User: A phenylalanine on a strand of HesB, an Fe-S cluster assembly protein from a Streptosporangiales bacterium, meets this nanobody with both its ring and its backbone. How does the interface form around it?

Target: MLALTDNAVSVIRQLASTTETPETTGVRIATSDEETLSLALAPEATDGDQVVENQGARVYLAGDAATLLNDRTLDAAVEEDGSVQFFVAPDAPETPQEG

Starting nanobody: QVQLVESGGGLVQAGGSLRLSCAASGNIYNINEMGWYRQTPGSQRELVATIRWGSDYGAGNTNYVDSVKGRFTISGDNAKNTVYLQMSSLKPEDTAVYYCNLTQGGTKYYIGSFYWGQGTQVTVSS

Predicted complex (target, then binder):
Amino acid sequence: MLALTDNAVSVIRQLASTTETPETTGVRIATSDEETLSLALAPEATDGDQVVENQGARVYLAGDAATLLNDRTLDAAVEEDGSVQFFVAPDAPETPQEG
Amino acid sequence: QVQLVESGGGLVQAGGSLRLSCAASGNIYNINEMGWYRQTPGSQRELVATIRWGSDYGAGNTNYVDSVKGRFTISGDNAKNTVYLQMSSLKPEDTAVYYCNLTQGGTKYYIGSFYWGQGTQVTVSS
């Protein structure tokens, strides 16, 4: 199951709070291609989604994304302009791998 | 970093039309979706319309909130990383700040990103 860092929890809750349904809005992750993911705010889970909830933050994982992200940790960072980056934390955030 | 620049807002009479544009620049490699949201003071930001591109093709790539269906049309120019919102039959309740949004997908390590523009004011007078 995907884990969420405290940063990811905070960011997801903040994003959801800007919607009409903050209690059920989450970040939905799905696959676009074999190696490419898609990312969106979703007001609720879609049938067959895996639901990850931690402290009011919700992540909805479509089937293939749930498999790819199993046992990983989702982290997030917020830019000064309010833009958000989501990434897999390594076991620790040691270094971003190049390649 | 991706920057979004909205344009085309302004003051218009009810029943009139406006065309919003949003151009994306910077580190663009895999746009998943672009769209328009709107917000009035004291309210939450509301989805208006989205358009997906990338590996998905065809007319089914757009989505609209019910209150704008038939009146607003979202379109994009993938070669220019630009999205447009053609707004017609405007009503006073369409008055809001309109924000461009860009979602960029990634890999299993760099999952993706949400980017927001600064917003452009649309005011519809009766």
């Amino acid at each position: 199951m995907l884990a969420l860092t405290d940063n990811a929890v905070s960011v997801i809750r903040q994003l959801a709070s800007t919607t009409e349904t903050p209690e059920t809005t989450g970040v939905r992750i799905a696959t676009s291609d074999e190696e490419t993911l898609s990312l969106a705010l979703a007001p609720e889970a879609t049938d067959g989604d895996q639901v990850v909830e931690n402290q009011g933050a919700r992540v909805y994982l479509a089937g293939d994304a749930a498999t790819l992200l199993n046992d990983r940790t989702l982290d997030a960072a917020v830019e000064e302009d309010g833009s958000v980056q989501f990434f897999v934390a390594p076991d620790a955030p040691e270094t971003p791998q190049e390649g | 970093q991706v920057q979004l620049v909205e344009s085309g807002g302004g003051l218009v009479q009810a029943g009139g039309s406006l065309r919003l544009s949003c151009a994306a620049s910077g580190n663009i490699y895999n746009i998943n979706e672009m769209g328009w949201y709107r917000q009035t003071p004291g309210s939450q930001r509301e989805l208006v319309a989205t358009i997906r591109w990338g590996s998905d093709y065809g007319a089914g790539n757009t989505n609209y909130v019910d209150s704008v269906k038939g009146r607003f049309t979202i379109s994009g120019d993938n070669a220019k990383n630009t999205v447009y919102l053609q707004m017609s039959s405007l009503k006073p309740e369409d008055t809001a700040v309109y924000y461009c949004n860009l979602t960029q997908g990634g890999t299993k390590y760099y999952i993706g990103s949400f980017y927001w523009g600064q917003g452009t004011q649309v005011t519809v007078s009766s």

Model: That is target Phe86, with each chain numbered sequentially. The binder's CDR3 loop pairs backbone to backbone with target Val84, Phe86 and Val88. Binder Ile111 nestles among hydrophobic target residues Ile29, Leu37, Leu69, Leu74, Phe86, Phe87 and Val88. All structures and binding outcomes here are predictions, with no measurements behind them.

User: In CDR3, Gly106 makes a backbone hydrogen bond with target Leu37, and Ser113 rests against target Gln85. If the binder carried G106P+S113G, would binding get stronger?

Model: No, it is predicted to weaken greatly, and no reliable complex emerges. Proline restricts the backbone while glycine loosens it, so either replacement could disturb the pairing.

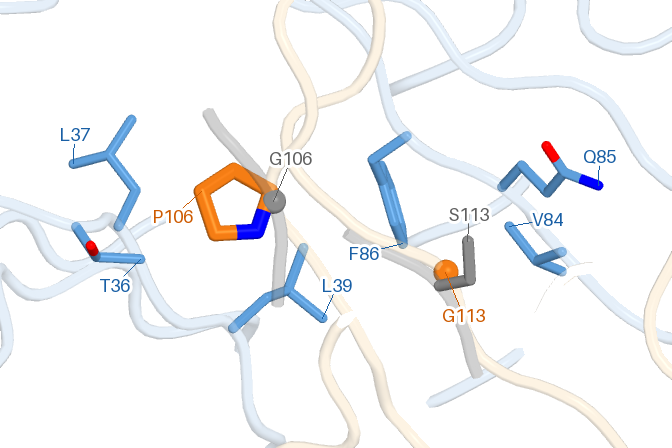
G106P+S113G near target Leu37 and Gln85, with old side chains gray, new ones orange and target residues blue. Each close-up shows one of several predicted models, with close polar atoms joined by dashes; the discussion ignores those that don't recur across predictions.

User: Binder Ser113 and Tyr115 both contact target Gln85, the tyrosine by a hydrogen bond while leaning on target Ser83. Is binding worse or better with S113A+Y115I?

Model: Better, by prediction, making this the running best. Ala113 still meets Gln85, Ile115 only grazes Ser83, and binder Trp116 gains a hydrogen bond from its backbone to Ser83. The segment may settle more comfortably, though neither replacement is isolated.

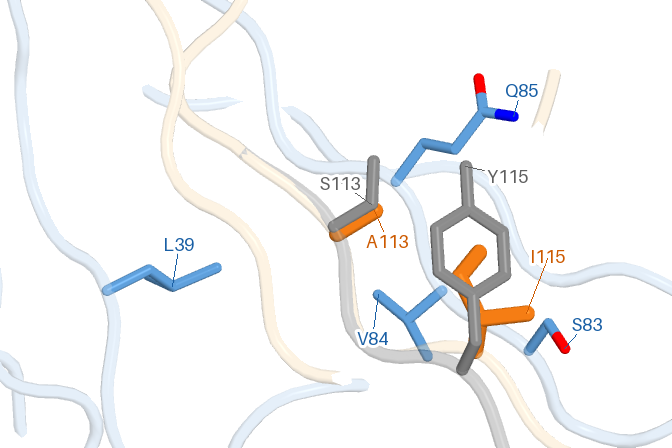
S113A+Y115I beside target Ser83 and Gln85.

User: Binder Gly106 and Tyr109 pair with the backbones of target Leu37 and Val88, respectively. How does G106P+Y109M look?

Model: Poor; predicted binding deteriorates sharply, leaving the binder's placement uncertain. Proline, which lacks an amide hydrogen, is again a suspect, but again has a companion.

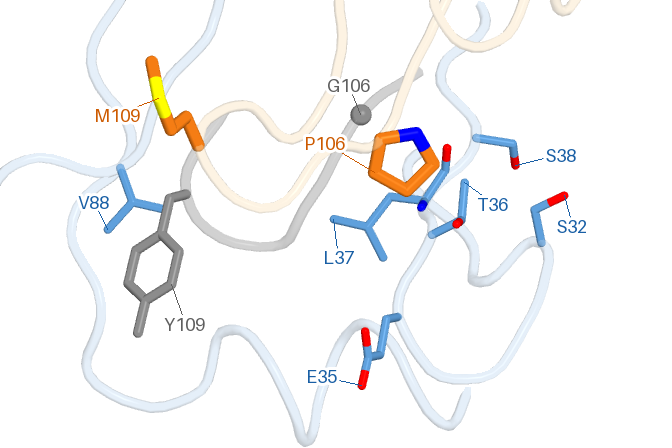
G106P+Y109M laid onto the earlier pose, near target Leu37 and Val88.

User: Asn32 in CDR1 touches target Ser38 and hydrogen-bonds to target Leu39's backbone. Changing it along with those same positions, do you estimate that N32H+G106W+Y109S strengthens, weakens or preserves binding?

Model: Weakens it greatly, by this estimate. There is no dependable structure to inspect, but tryptophan may be too bulky for the glycine's place, and histidine may miss asparagine's bond.

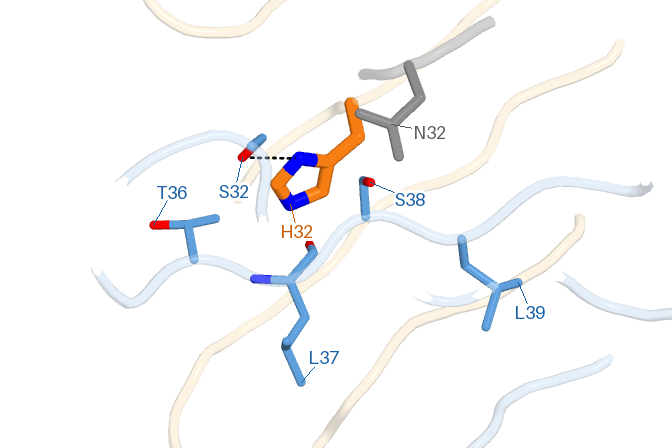
N32H beside target Ser38 and Leu39.

User: Binder Gly112 pairs with target Phe86. Binder Phe114 pairs with target Val84 and lies against target Leu15, Leu39, Ala40, Leu41 and Phe86. Would G112R+F114Y make binding stronger?

Model: No, it is expected to become much weaker, with no convincing bound arrangement. Arginine could crowd the paired strands, and tyrosine brings a hydroxyl into greasy surroundings.

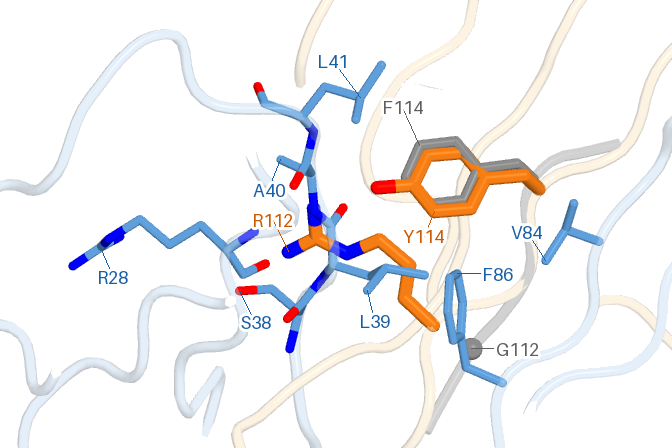
G112R+F114Y overlaid on the earlier pose, with target Leu39, Val84 and Phe86.

User: Binder Asn30 touches target Thr36 and bonds to target Leu37's backbone, much as Asn32 does with Leu39. Binder Ile115 skims target Ser83. Is N30S+N32Y+I115Y worse or better?

Model: Worse, as modelled. Ser30 hardly reaches Thr36, Tyr32 lies against target Ser38 and Ala40, and Tyr115 brushes Ser83. Losing the asparagines' hydrogen bonds probably outweighs the added packing.

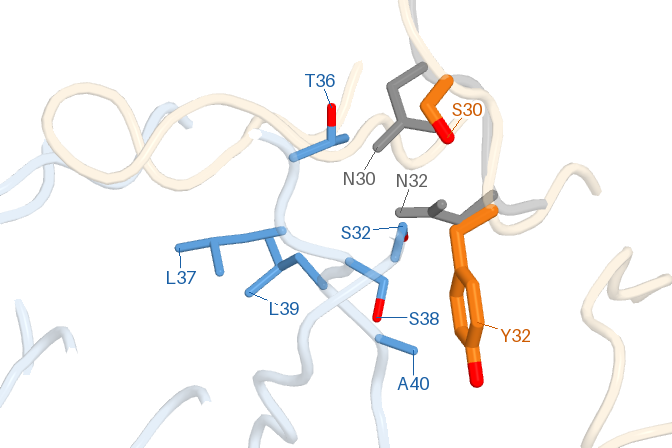
N30S+N32Y along target Thr36 to Ala40.

User: Asp56 in CDR2 grazes target Ala30 and Thr31, binder Gly105 skims target Leu37 to Leu39, and binder Phe114 covers its hydrophobic patch. How does D56L+G105S+F114D look?

Model: Poor; computed binding falls steeply, and no clear docking remains. Burying aspartate's charge among leucines would be costly, although the other replacements may contribute.

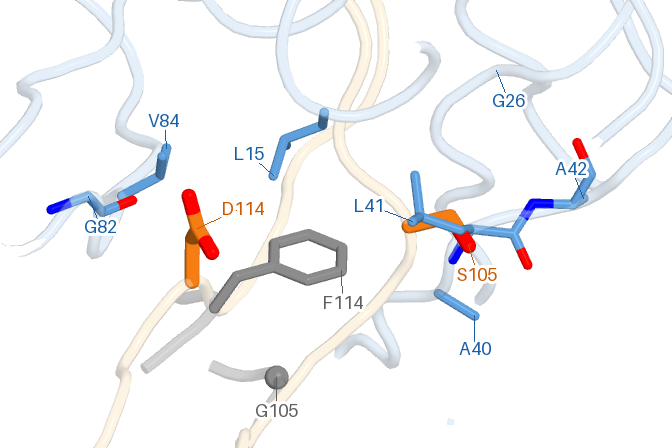
G105S+F114D placed on the earlier pose, with target Leu15, Leu41 and Val84.

User: Binder Lys108 sits near target Arg72, another positive charge, while binder Asn32 bonds to target Leu39. What is your estimate for N32A+K108F?

Model: Binding weakens greatly, by this estimate. Ala32 loses the hydrogen bond, Phe108 makes only glancing contacts, including target Leu69 and Arg72, and binder Ile111 loses its packing against Leu69. Relieving the repulsion apparently cannot repay those losses.

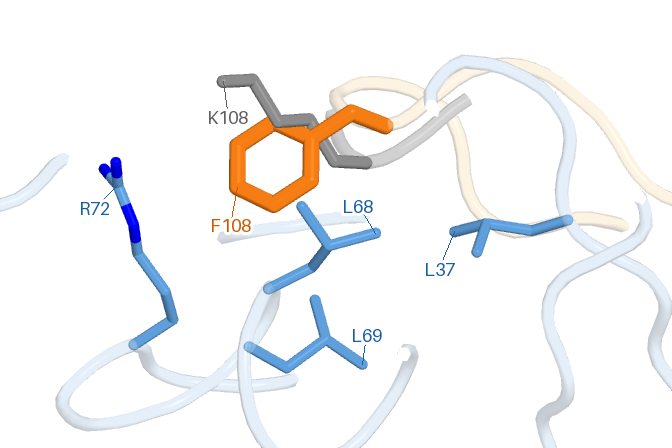
K108F near target Leu68, Leu69 and Arg72.

User: Back at the binder's lightly touching Asp56 and Gly105 and well-packed Phe114, would D56S+G105N+F114L strengthen binding?

Model: No, the prediction is far weaker binding, without a trustworthy complex. Leucine keeps position 114 hydrophobic, so suspicion also falls on giving Gly105 a side chain.

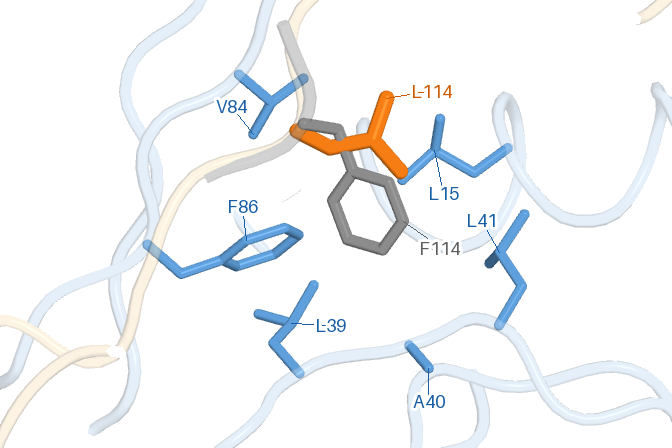
F114L among target Leu15, Leu39 and Phe86.

User: Is binding worse or better with N32Y+I115Y? It changes the residues bonding to target Leu39 and brushing target Ser83, but keeps binder Asn30.

Model: Worse, in the prediction. Tyr32 rests on target Ser38 and Ala40, and Tyr115 on Ser83. The missing hydrogen bond to Leu39 is a plausible cost, even with Asn30 present.

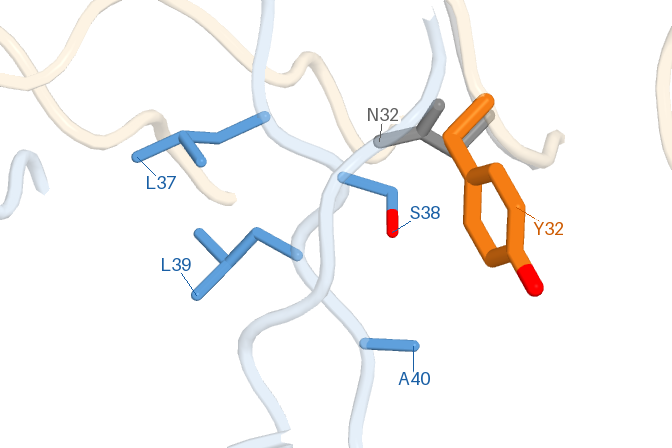
N32Y beside target Ser38, Leu39 and Ala40.

User: Tyr57 in CDR2 just reaches target Arg28, and binder Gly112 pairs with target Phe86. How does Y57S+G112A look?

Model: Poor; modelled binding deteriorates badly. Ser57 has no lasting contact, while Ala112 keeps the backbone bond and presses on target Leu39. Binder Ile111 gains Leu39 but loses its packing against target Phe86 and Phe87, suggesting that even a methyl group displaces this neighbor.

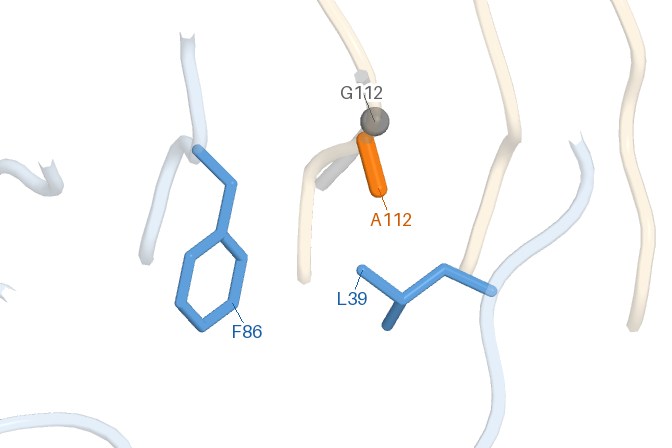
G112A with target Leu39 and Phe86.

User: Binder Gly105 skims the target's Leu37 strand, while Gly112 and Ala113 meet target Phe86 and Gln85. Would you expect G105D+G112N+A113V to strengthen, weaken or preserve binding?

Model: It is expected to weaken severely, with no well-defined complex. Both glycines may occupy spaces too tight for larger residues, though valine's effect cannot be separated.

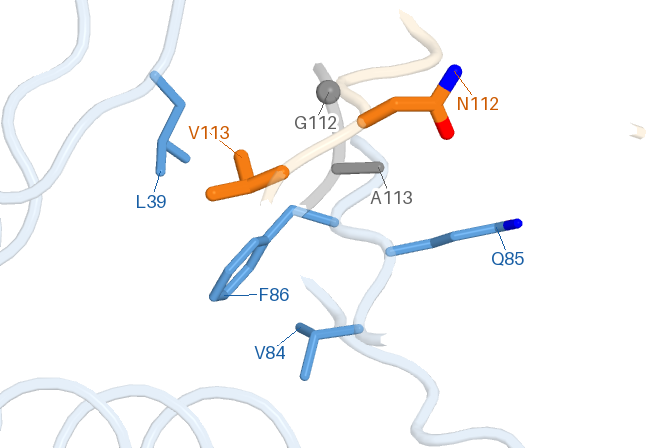
G112N+A113V near target Leu39, Gln85 and Phe86.

User: Binder Tyr110 lightly contacts target Phe86 and Phe87, as Tyr57 does target Arg28. If the binder carried Y57S+Y110L, would binding get stronger?

Model: No, predicted binding stays about the same, and the running best stands. Ser57 loses contact, and Leu110 brushes the same rings. Both tyrosines seem dispensable, which points to G112A in the earlier Y57S+G112A trial.

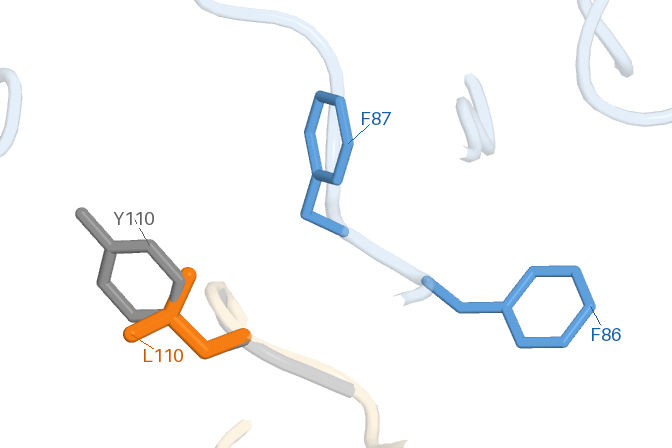
Y110L beside target Phe86 and Phe87.

User: Thr103 in CDR3 sits against target Leu39, and binder Ile115 grazes target Ser83. Is binding worse or better with T103V+I115Y?

Model: Better, as computed, and both join the running best. Val103 keeps the Leu39 contact, while Tyr115 lightly touches target Ser83 and Gln85. Trading threonine's hydroxyl for a methyl probably suits the leucine, although valine is not tested alone.

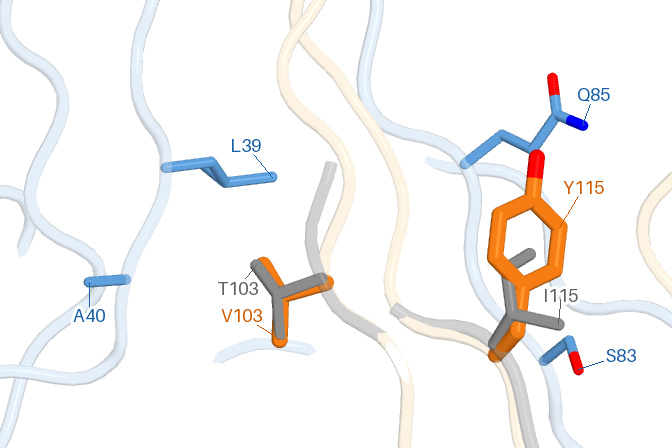
T103V+I115Y with target Leu39, Ser83 and Gln85.

User: Ile28 in CDR1 has no stable target contact, binder Thr107 brushes target Glu35 and Leu37, and binder Ala113 rests on target Gln85. How does I28T+T107D+A113Y look?

Model: Promising: predicted binding improves, and all three carry forward. Tyr113 both lies against Gln85 and hydrogen-bonds to it, and binder Arg52 gains a bond to target Leu41's backbone. Contacts at positions 28 and 107 are unchanged, so tyrosine is the likeliest contributor, though unproven.

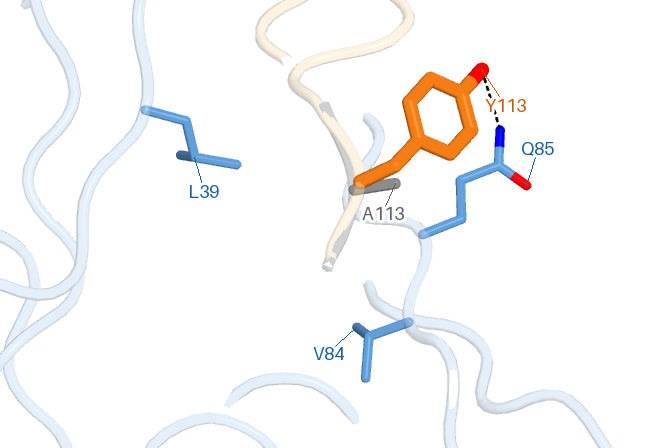
A113Y near target Val84 and Gln85.

User: Binder Asn30 and Tyr109 bond to the backbones of target Leu37 and Val88, and Lys108 lies near target Arg72. What is your estimate for N30S+K108L+Y109G?

Model: Much weaker binding, by this estimate. Leu108 finds target Leu68, but Ser30 and Gly109 lose those hydrogen bonds and keep only faint contacts. Glycine may leave the strand too flexible to pair.

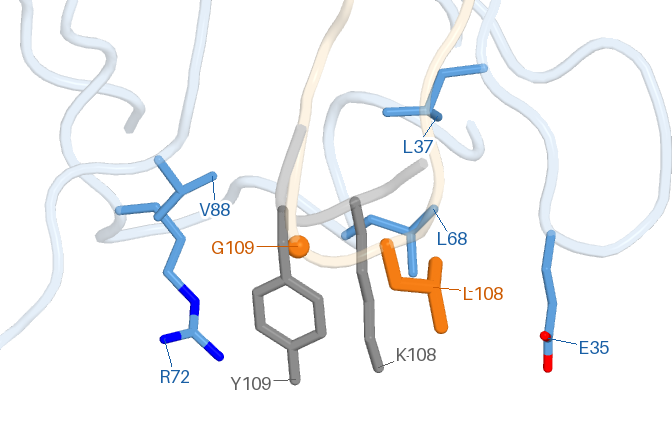
K108L+Y109G near target Leu68, Arg72 and Val88.

User: Binder Tyr57 now grazes target Arg28 and Ala30, and Gly105 still skims target Leu37 to Leu39. Would Y57S+G105L bind more strongly?

Model: No, it is predicted to bind far more weakly, with no credible placement. Since Y57S is tolerated alongside Y110L, crowding by Leu105 is the likelier cause.

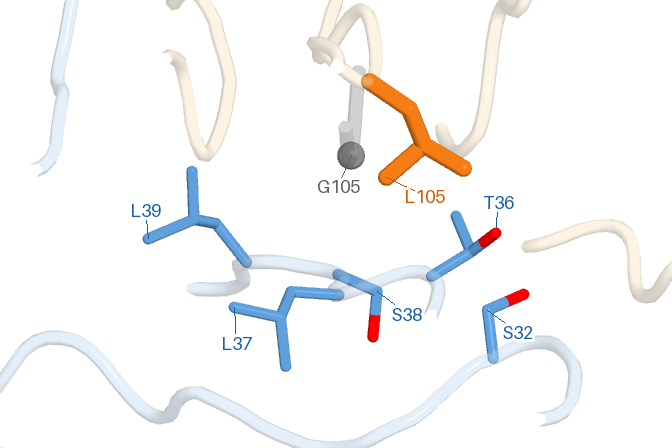
G105L beside target Leu37, Ser38 and Leu39.

User: Binder Val103 rests on target Leu39, while binder Phe114 contacts target Leu15, Leu39 and Phe86 and pairs with Val84. Is binding worse or better with V103Y+F114V?

Model: Neither; predicted binding is about unchanged, so the running best stays. Tyr103 spreads across target Leu39, Ala40 and Leu41, and Val114 keeps its backbone bond while touching Leu15 and Val84. Binder Glu33 gains a bond to Leu41, but framework bonds to target Thr18 and Glu20 disappear. The new ring may cover the surface that phenylalanine vacates.

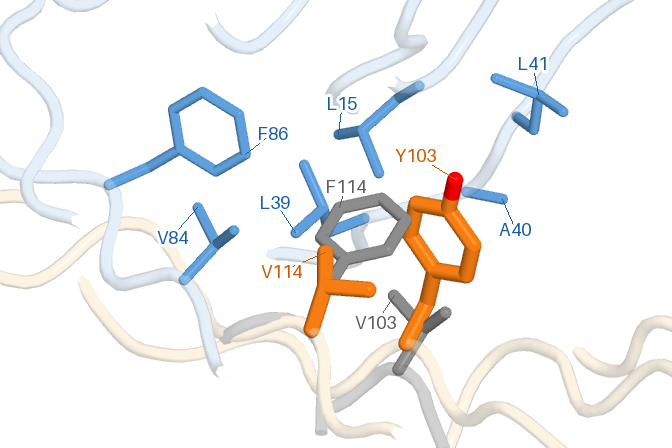
V103Y+F114V among target Leu15, Leu39, Leu41 and Val84.

User: With binder Tyr57 brushing target Arg28 and Ala30, and binder Gly105 just reaching target Leu37 to Leu39, how does Y57N+G105M look?

Model: Poor; modelled binding drops sharply. Asn57 makes no steady contact, while Met105 lies against target Thr36, Leu37 and Ser38. Binder Asn30 loses its bond to Leu37, Asn32 its packing with Ser38, and Ile111 its packing with target Leu69. Methionine seems to wedge the surfaces apart.

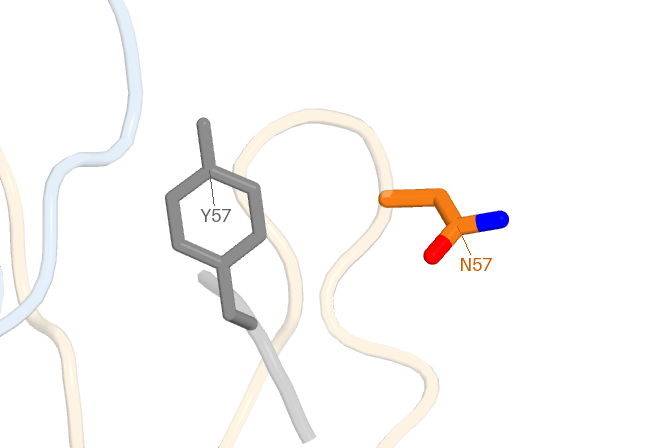
Y57N with the old binder laid onto the new pose, and no target residue near enough to draw.

User: Which design is best overall, and what does this target want from a binder?

Model: The best carries I28T+T103V+T107D+S113Y relative to the start, with position 115 back to tyrosine. It is predicted to bind far better than the starting nanobody, through a confidently modelled interface.

Final nanobody: QVQLVESGGGLVQAGGSLRLSCAASGNTYNINEMGWYRQTPGSQRELVATIRWGSDYGAGNTNYVDSVKGRFTISGDNAKNTVYLQMSSLKPEDTAVYYCNLVQGGDKYYIGYFYWGQGTQVTVSS

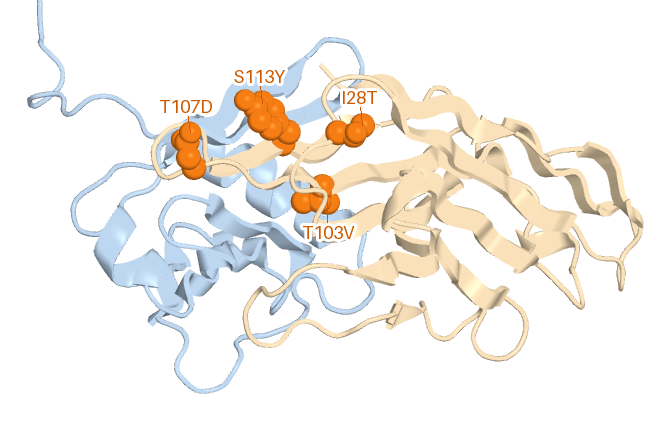
The whole final complex, with the target pale blue, the binder pale orange and side chains that differ from the start as orange spheres.

The predictions favor a CDR3 whose backbone pairs with target Leu37, Val84, Phe86 and Val88, with binder Ile111, which no trial replaces, in the hydrophobic cluster. They favor nonpolar packing around target Leu39 from binder Val103 and Phe114, although Tyr103 with Val114 does about as well. Binder Asn30 and Asn32 appear to suit hydrogen bonding to the target's backbone, and binder Tyr113 to suit target Gln85, while positions 57 and 110 seem more forgiving.

They also favor keeping glycine at binder positions 105, 106 and 112, since every trial replacing one fares far worse, though always alongside other replacements. Charge at binder position 114 and glycine at 109 look risky too, on less direct evidence.